Designing a minibinder for an ECF sigma factor

The target is an RNA polymerase sigma-70 factor of the ECF subfamily from Actinomycetes, possibly just one domain of the protein. Sigma factors direct bacterial RNA polymerase to promoters.

Target sequence: MFGVPFTEIAPIVERSPEAARQLASRARRRLRGTTTTPDADLGTQRRVVDAFLAAARAGDFEGLLRLLDPTVILRIDPGTRPWAGPTTLTGTADVANHAATHGRRFASLCSAALVNGAVGVLAASGEGVLAVAGITVRGARIVEIDLLLDPDRLARLRIAT

Starting binder, 64 residues: MSKEELEELLKELKELKEKKKIDAIVMPLDEPGKIYVFYREDGEEKNFEIPMPKEDAEEIIKNL

Co-folded model of the target and the binder:
């Protein structure tokens, strides 16, 4: 049967219809198939994420500390690219310090987004996506941040600005 | 998108998700009107965007 595949009606989707059929199955540690447990409504999630981004943009370390649960975990996945930074940070001080340290330049490109059904963060420029963060909110505090980043695009952003 | 196009896209995305080929589906909240689909091909991380009204994007994300 010859249907109308995306390849025939998707001129606006770069490289996508063939890619959608040939996607690699390599799962990242926090991907679908693992239990995702949003325990706050999307409105609450949005308010927490917006507050986190505002604090990061301002370098407001104390504000960041108030938004993070004491058990918070930040996981960083650079994909297959070389990455000299950390891959896991735990605890409010280390996570807040990381966010404040990188927030001044990077946070201006960040905005709230739905990421796999929960409110998270998308960092993008006119040249593409730099990073995506899944954020897990419990009790109006962040307990988990799962960051997928592109080190090559991040490096070019520093040079281009 | 038409309702028919949306249903067909959702079906294809569900099939890819079942095969564990999609890493993330992302809709910007400040400038809605598209989704990003993050996937891997031959070990390489890739993504593409699909323009669509906010309501369609929410339907896809909710049903995946």
């Amino acid at each position: 049967m010859f249907g109308v595949p995306f390849t025939e009606i998707a001129p606006i989707v770069e490289r996508s219809p063939e890619a959608a059929r040939q996607l690699a199955s390599r799962a990242r540690r926090r991907l679908r198939g693992t239990t995702t447990t949003p325990d706050a409504d999307l409105g609450t999630q949005r308010r927490v994420v917006d507050a986190f981004l505002a604090a990061a943009r301002a370098g407001d370390f104390e504000g960041l500390l108030r938004l993070l649960d004491p058990t918070v975990i930040l996981r960083i996945d650079p994909g297959t690219r070389p990455w000299a930074g950390p891959t896991t940070l735990t605890g409010t001080a280390d996570v807040a310090n990381h966010a404040a340290t990188h927030g001044r330049r990077f946070a201006s490109l960040c905005s709230a987004a739905l990421v796999n059904g929960a409110v998270g963060v998308l960092a993008a420029s006119g040249e593409g996506v730099l990073a995506v963060a899944g954020i897990t909110v419990r009790g109006a505090r962040i307990v988990e941040i799962d960051l997928l980043l592109d080190p090559d695009r991040l490096a070019r952003l520093r040079i281009a600005t | 998108m038409s309702k028919e196009e949306l249903e067909e896209l959702l079906k294809e995305l569900k099939e890819l998700k079942e095969k564990k080929k999609i890493d993330a589906i992302v809709m910007p909240l400040d400038e809605p009107g598209k989704i990003y689909v993050f996937y891997r091909e031959d070990g390489e991380e890739k993504n593409f965007e699909i323009p669509m009204p906010k309501e369609d994007a929410e339907e896809i994300i909710k049903n995946l």

The site centres on the target's strand from Ser111 to Val115 and the adjoining Asn116, where the binder's first strand pairs backbone to backbone. Nearby lie the target's hydrophobic Leu122, Val129 and Val132 and its charged Arg28 and Arg46. Every structure and binding effect described here is a computational prediction, not a measurement.

Each mutant changes the current lead, initially the starting binder, and is compared with it. Changes always name binder residues.

Binder Leu29 packs against target Arg46, Ala112, Ala113 and Val119 and makes a backbone hydrogen bond with Ala112. What does p.Leu29Thr do?

Result: Predicted binding is greatly reduced, and no reliable placement of the binder emerges. Threonine is shorter and more polar, so it probably cannot fill the space that leucine occupies.

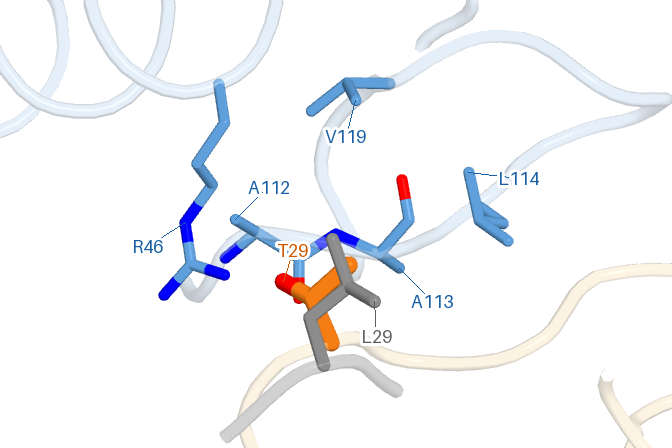
The p.Leu29Thr change overlaid on the earlier pose near target Arg46, Ala112, Ala113 and Val119, with the old side chain gray, the new one orange and target residues blue. Only one of the repeated predictions is pictured each time, with dashes for its possible hydrogen bonds; the description keeps to bonds found in a majority of the models.

Glu12, in the binder's first helix, has no lasting contact with the target. How does p.Glu12Ala fare?

Result: Predicted binding is essentially unchanged. Alanine only grazes target Ile9. The binder shifts and gains contacts elsewhere, including a salt bridge from its Arg40 to target Asp77, without net benefit. The change is not kept.

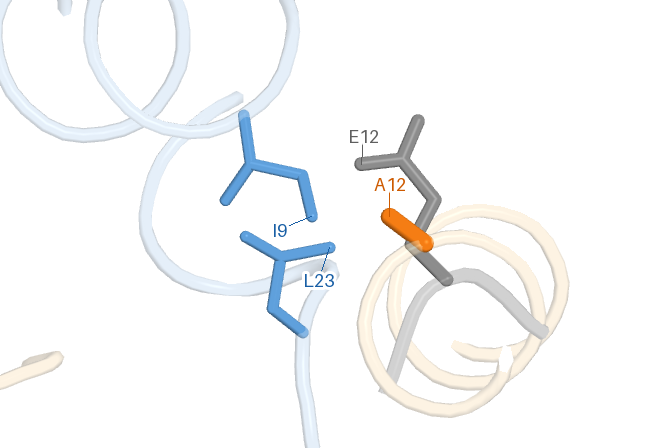
The p.Glu12Ala change with target Ile9 and Leu23.

Binder Leu16, in the same helix, also lacks a steady target contact. What follows from p.Leu16Glu?

Result: Computed binding stays about level, and the current lead remains. Glutamate finds no partner either, although the pose moves. This position seems to contribute little to the interface.

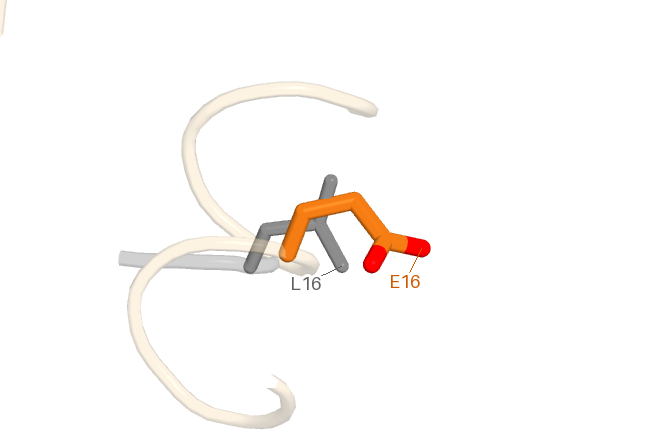
The p.Leu16Glu change, with no target residue close enough to draw.

Binder Arg40, on the second strand, sits near the like charge of target Arg28. Does p.Arg40Lys make a difference?

Result: Predicted affinity is much the same, so arginine stays. In a shifted pose, lysine forms a salt bridge with target Asp77. Both side chains are positive, which may explain the tie.

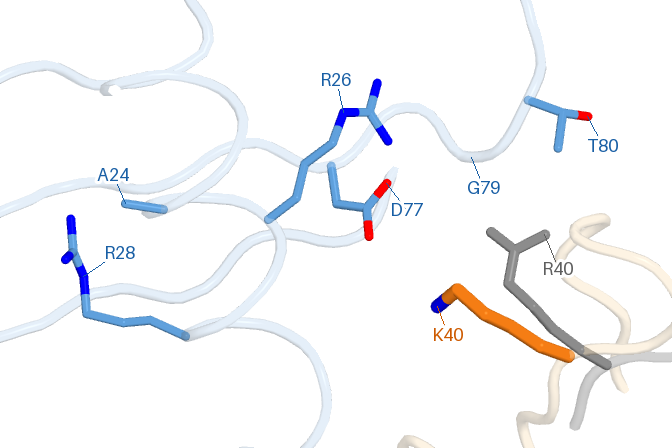
The p.Arg40Lys change with target Arg28, Asp77 and Thr80.

Neighbouring binder Tyr39 makes no consistent contact with the target. What is the effect of p.Tyr39Pro?

Result: This mutant is a poorer predicted binder, with no dependable pose. Proline lacks a backbone NH and fits badly in strands, so it may disturb the binder's own sheet.

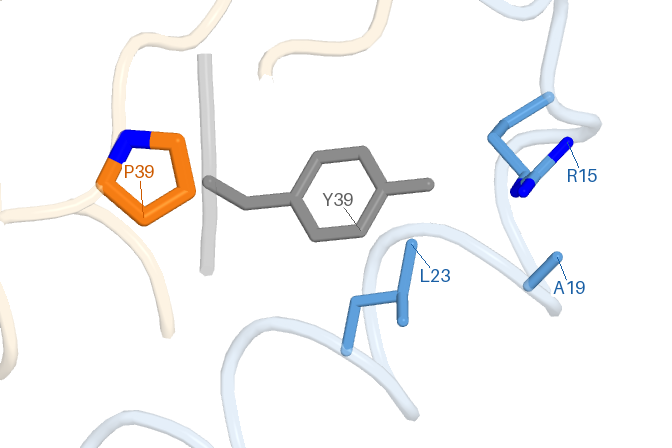
The p.Tyr39Pro change with target Arg15, Ala19 and Leu23.

Binder Glu45, on the third strand, forms a salt bridge with target Arg28. How does p.Glu45His compare?

Result: Predicted binding is improved, and this mutant becomes the current lead. Histidine hydrogen-bonds to target Asp77 and rests against Asp77, Pro78 and Gly79. As the pose shifts, binder Asp23 reaches target Leu148 and binder Glu44 pairs with target Arg81. A ring that can both pack and donate a hydrogen bond likely suits this acidic spot better than a carboxylate.

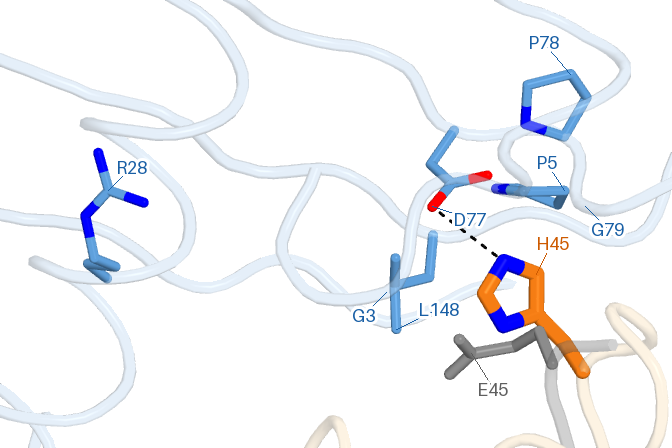
The p.Glu45His change with target Arg28, Asp77, Pro78 and Gly79.

Binder Gly43 brushes target Thr80, and binder Glu44 has its salt bridge to target Arg81. What happens with p.Gly43Asp and p.Glu44Lys together?

Result: Predicted binding is about unchanged, and neither change is kept. Asp43 packs against target Thr80 with a backbone hydrogen bond, while Lys44 puts a positive charge beside target Arg81. A gain and a loss may cancel, but the pair cannot be separated.

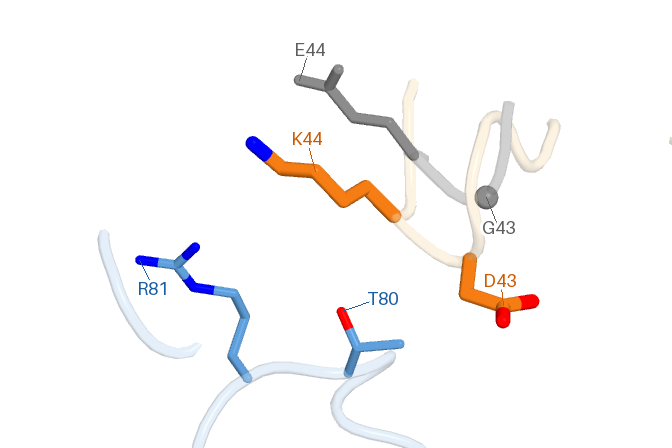
The p.Gly43Asp and p.Glu44Lys changes with target Thr80 and Arg81.

Val26, on the binder's first strand, lies against target Val115 and Leu122. What does p.Val26Lys bring?

Result: Computed binding goes down sharply, and the binder has no convincing placement. A long, charged side chain is probably hard to accommodate among these hydrophobic residues.

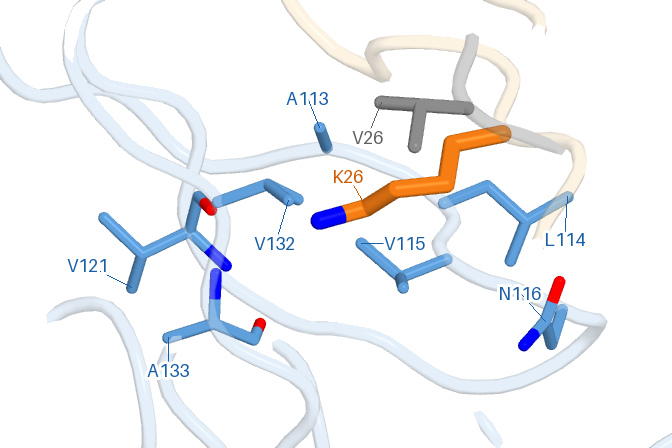
The p.Val26Lys change overlaid on the earlier pose near target Leu114, Val115 and Val132.

Binder Ile25 hydrogen-bonds through its backbone to target Asn116, and binder Phe38 covers target Val129 and Val132. How do p.Ile25Val and p.Phe38Gly fare together?

Result: The mutant comes out behind in the prediction. Val25 keeps the backbone bonds, but Gly38 has no steady target contact. Losing the ring is the likelier cause, though neither change is tested alone.

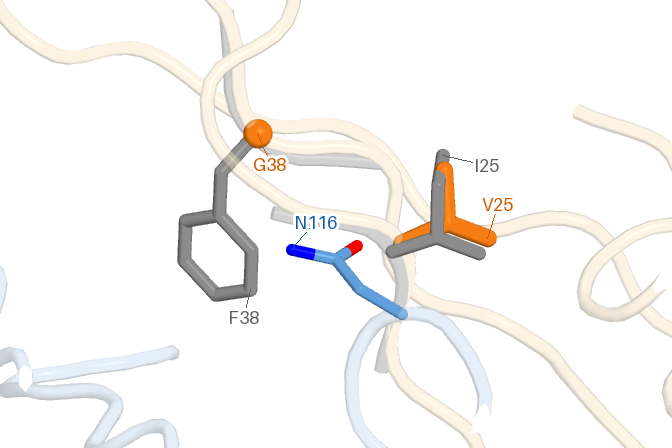
The p.Ile25Val and p.Phe38Gly changes with target Asn116.

Binder Val26 packs with target Val115 and Leu122, while binder Asn47 just reaches target Val129. What comes of p.Val26Ala with p.Asn47Val?

Result: Predicted affinity increases, and both changes enter the current lead. Ala26 lightly touches target Leu114, Val115 and Val132, and Val47 still only skims Val129. Elsewhere, binder Phe38 gains target Leu122 and binder Ile61 gains target Asn116. The smaller residue may let the sheet settle differently, but this mutant cannot apportion the credit.

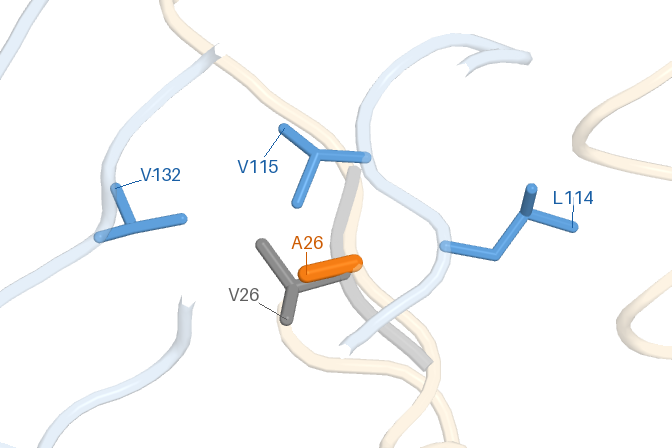
The p.Val26Ala change with target Leu114, Val115 and Val132.

Ile61, in the binder's second helix, now leans on target Leu114 and Asn116. How does p.Ile61Gln perform?

Result: Predicted binding is reduced. Glutamine holds no steady contact in the shifted pose, probably because a polar amide is a poor partner for the target's leucine.

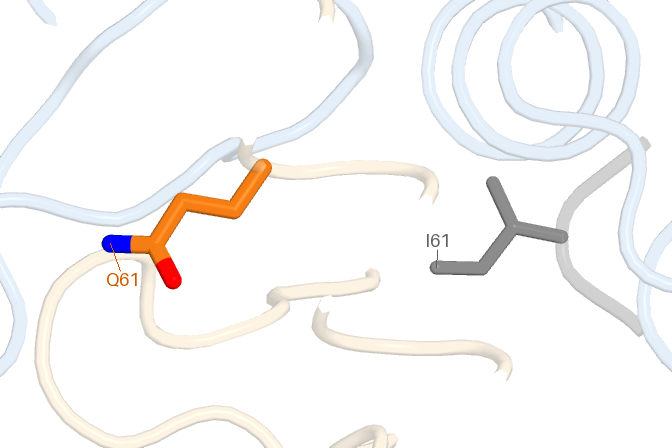
The p.Ile61Gln change, with no target residue within drawing range.

Asp42, in a binder loop, makes glancing contact with target Thr80. Does p.Asp42Glu alter the picture?

Result: Computed binding holds roughly steady, and the change is dropped. Glutamate keeps both the charge and the faint contact, so its extra length apparently matters little.

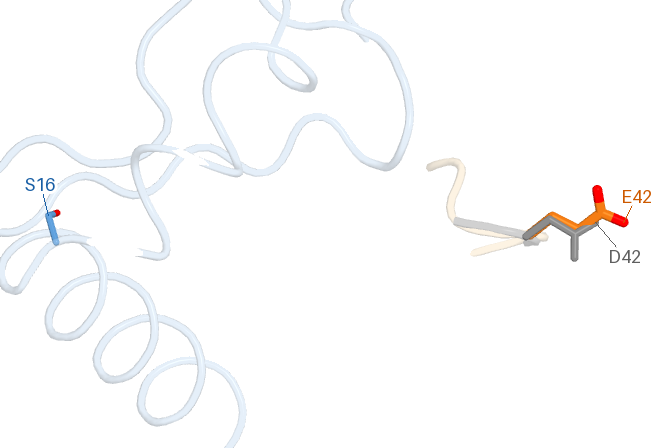
The p.Asp42Glu change with target Ser16.

With binder Ile61 still against target Leu114 and Asn116, what does p.Ile61Tyr do?

Result: Predicted affinity decreases greatly. Tyrosine packs against target Asn116 and Gly117 and hydrogen-bonds to the Asn116 backbone, but leaves Leu114. Binder Pro28 also loses target Leu122. Both replacements at 61 give up Leu114, suggesting that this hydrophobic contact is worth more than a new hydrogen bond.

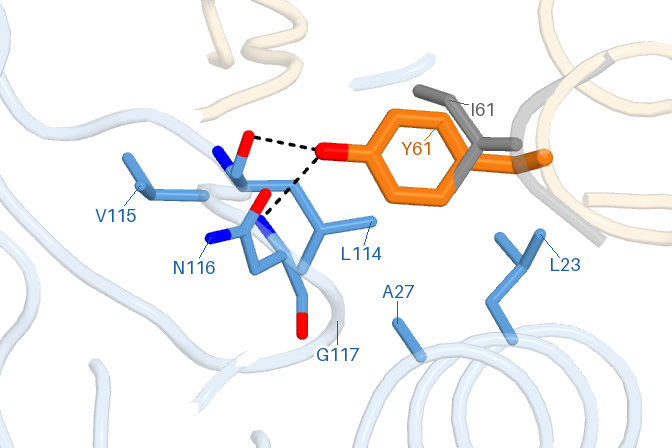
The p.Ile61Tyr change with target Leu114, Asn116 and Gly117.

Binder Phe38 spans target Leu122, Val129 and Val132, and binder Asp42 grazes target Thr80. What about p.Phe38Tyr with p.Asp42Asn?

Result: This is a far poorer predicted binder. Tyr38 retains the target's two valines but loses Leu122, while Asn42 touches Thr80 as faintly as before. Suspicion falls on the tyrosine, though the pairing leaves that open.

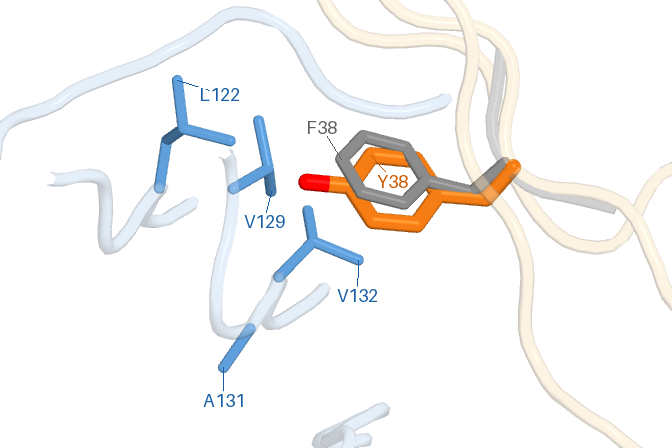
The p.Phe38Tyr change with target Leu122, Val129 and Val132.

Starting from the same three-residue hydrophobic patch under binder Phe38, what does p.Phe38Tyr do alone?

Result: Computed binding again goes down steeply, so this change is sufficient by itself. Tyrosine leaves target Leu122 and Val129, packs against Val132 and Leu148, and hydrogen-bonds to the Leu149 backbone. Binder His45 loses its hydrogen bond to target Asp77. The added hydroxyl probably forces the ring out of its hydrophobic seat.

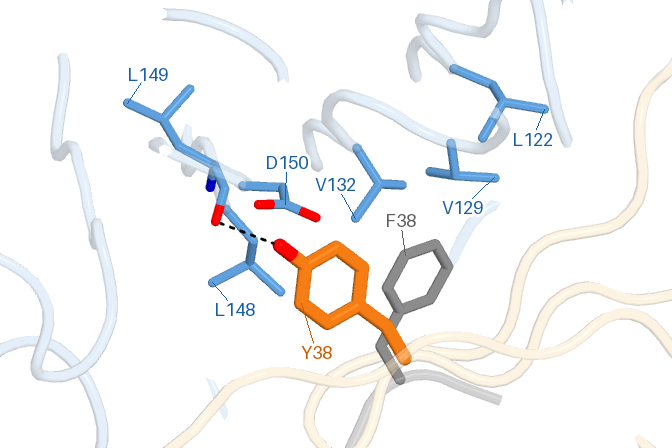
The p.Phe38Tyr change with target Val132, Leu148 and Leu149.

Binder Leu29 still contacts target Arg46, Ala112, Ala113 and Val119. How does p.Leu29Thr behave in the current lead?

Result: It comes out far behind in the prediction. This time a pose is available: threonine hydrogen-bonds to the backbone of target Ala112 and packs against Ala112 and Ala113, but misses Arg46 and Val119. Leucine's reach appears to matter in both backgrounds.

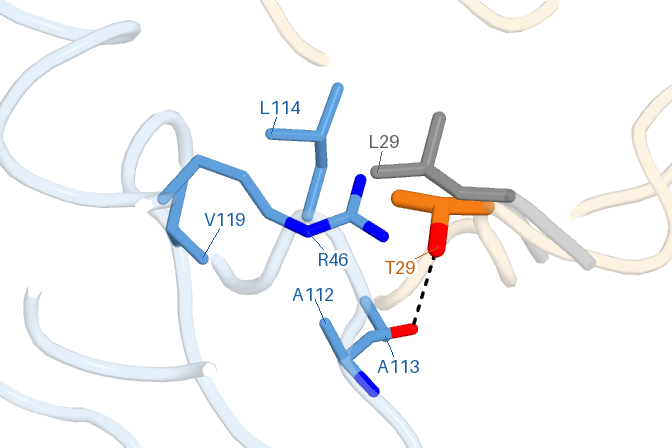
The p.Leu29Thr change with target Arg46, Ala112, Ala113 and Val119.

In the current lead, binder Arg40 forms a salt bridge with target Asp77. What is the outcome of p.Arg40Ile?

Result: Computed binding goes up, and the mutant takes over as the current lead. Isoleucine packs against target Arg28. The pose shifts, bringing binder Lys20 to target Arg32 and the backbone of binder Gly43 to target Thr80, while a few other contacts lapse. Unlike lysine, isoleucine removes the positive charge near Arg28, which may outweigh the lost salt bridge.

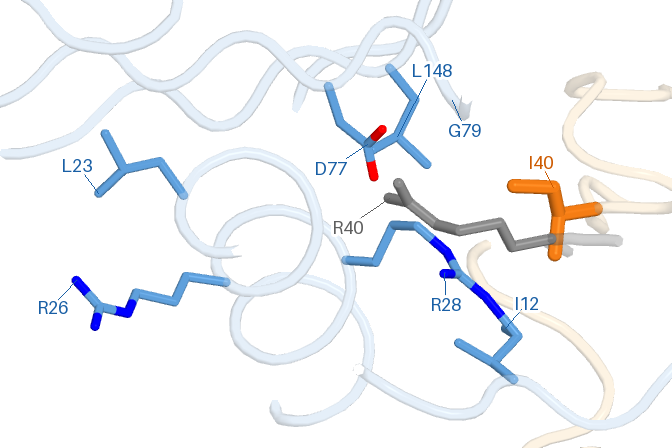
The p.Arg40Ile change with target Arg28, Asp77 and Leu148.

Binder Ala26 now packs against target Leu122. What happens when p.Ala26Val restores the original residue?

Result: Predicted binding is reduced, so alanine stays. Valine touches target Val115 as well as Leu122, but binder His45 loses its packing with target Asp77 and Pro78. Extra bulk here may displace the sheet, which supports a role for alanine in the earlier double change.

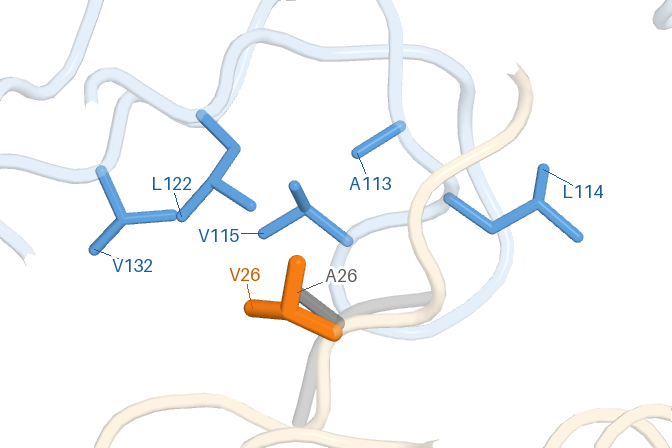
The p.Ala26Val change with target Val115, Leu122 and Val132.

Binder Met27 packs against target Leu114 and pairs with its backbone. How does p.Met27Phe compare?

Result: Predicted affinity is about the same, and methionine is retained. Phenylalanine preserves both interactions, so either hydrophobic side chain seems to serve.

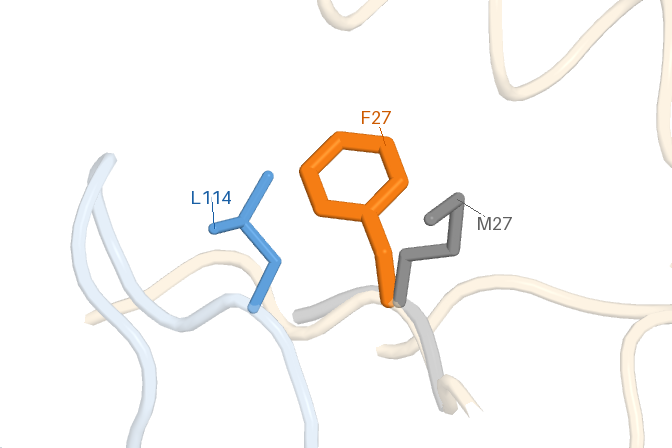
The p.Met27Phe change with target Leu114.

The best design carries p.Val26Ala, p.Arg40Ile, p.Glu45His and p.Asn47Val. It is a far better predicted binder than the start, with a confidently modelled interface.

Final sequence: MSKEELEELLKELKELKEKKKIDAIAMPLDEPGKIYVFYIEDGEHKVFEIPMPKEDAEEIIKNL

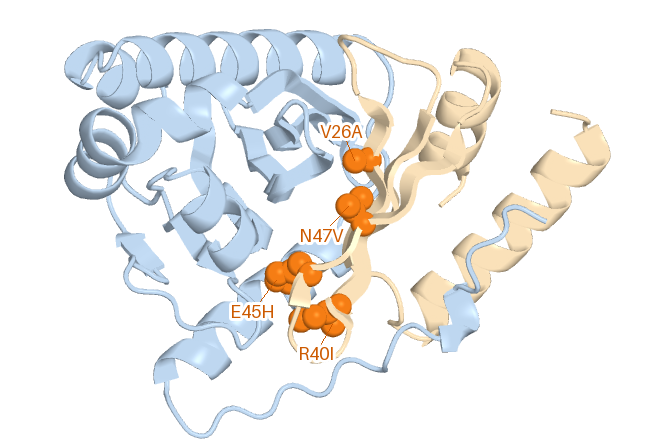
The final complex, with the target pale blue, the binder pale orange and the side chains that differ from the start as orange spheres.

For this target, the predictions favor a strand in which binder residues 25, 27 and 29 pair with the backbone of target Asn116, Leu114 and Ala112. On the binder, they favor alanine at 26, methionine or phenylalanine at 27, leucine at 29, phenylalanine at 38 over the target's Leu122, Val129 and Val132, and isoleucine at 61 against target Leu114.

Toward the edge of the site, they favor uncharged isoleucine at binder position 40 beside target Arg28, and histidine at 45 against target Asp77 and Pro78. Binder Val47 ends up against target Val129, but its own contribution is untested. Binder Asp23, Asp30 and Glu44 supply salt bridges to target arginines.

The predictions argue against bulk or charge at binder position 26, threonine at 29, tyrosine at 38, proline at 39, and glutamine or tyrosine at 61. At 29, 38 and 61, a new hydrogen bond does not make up for the hydrophobic packing given away.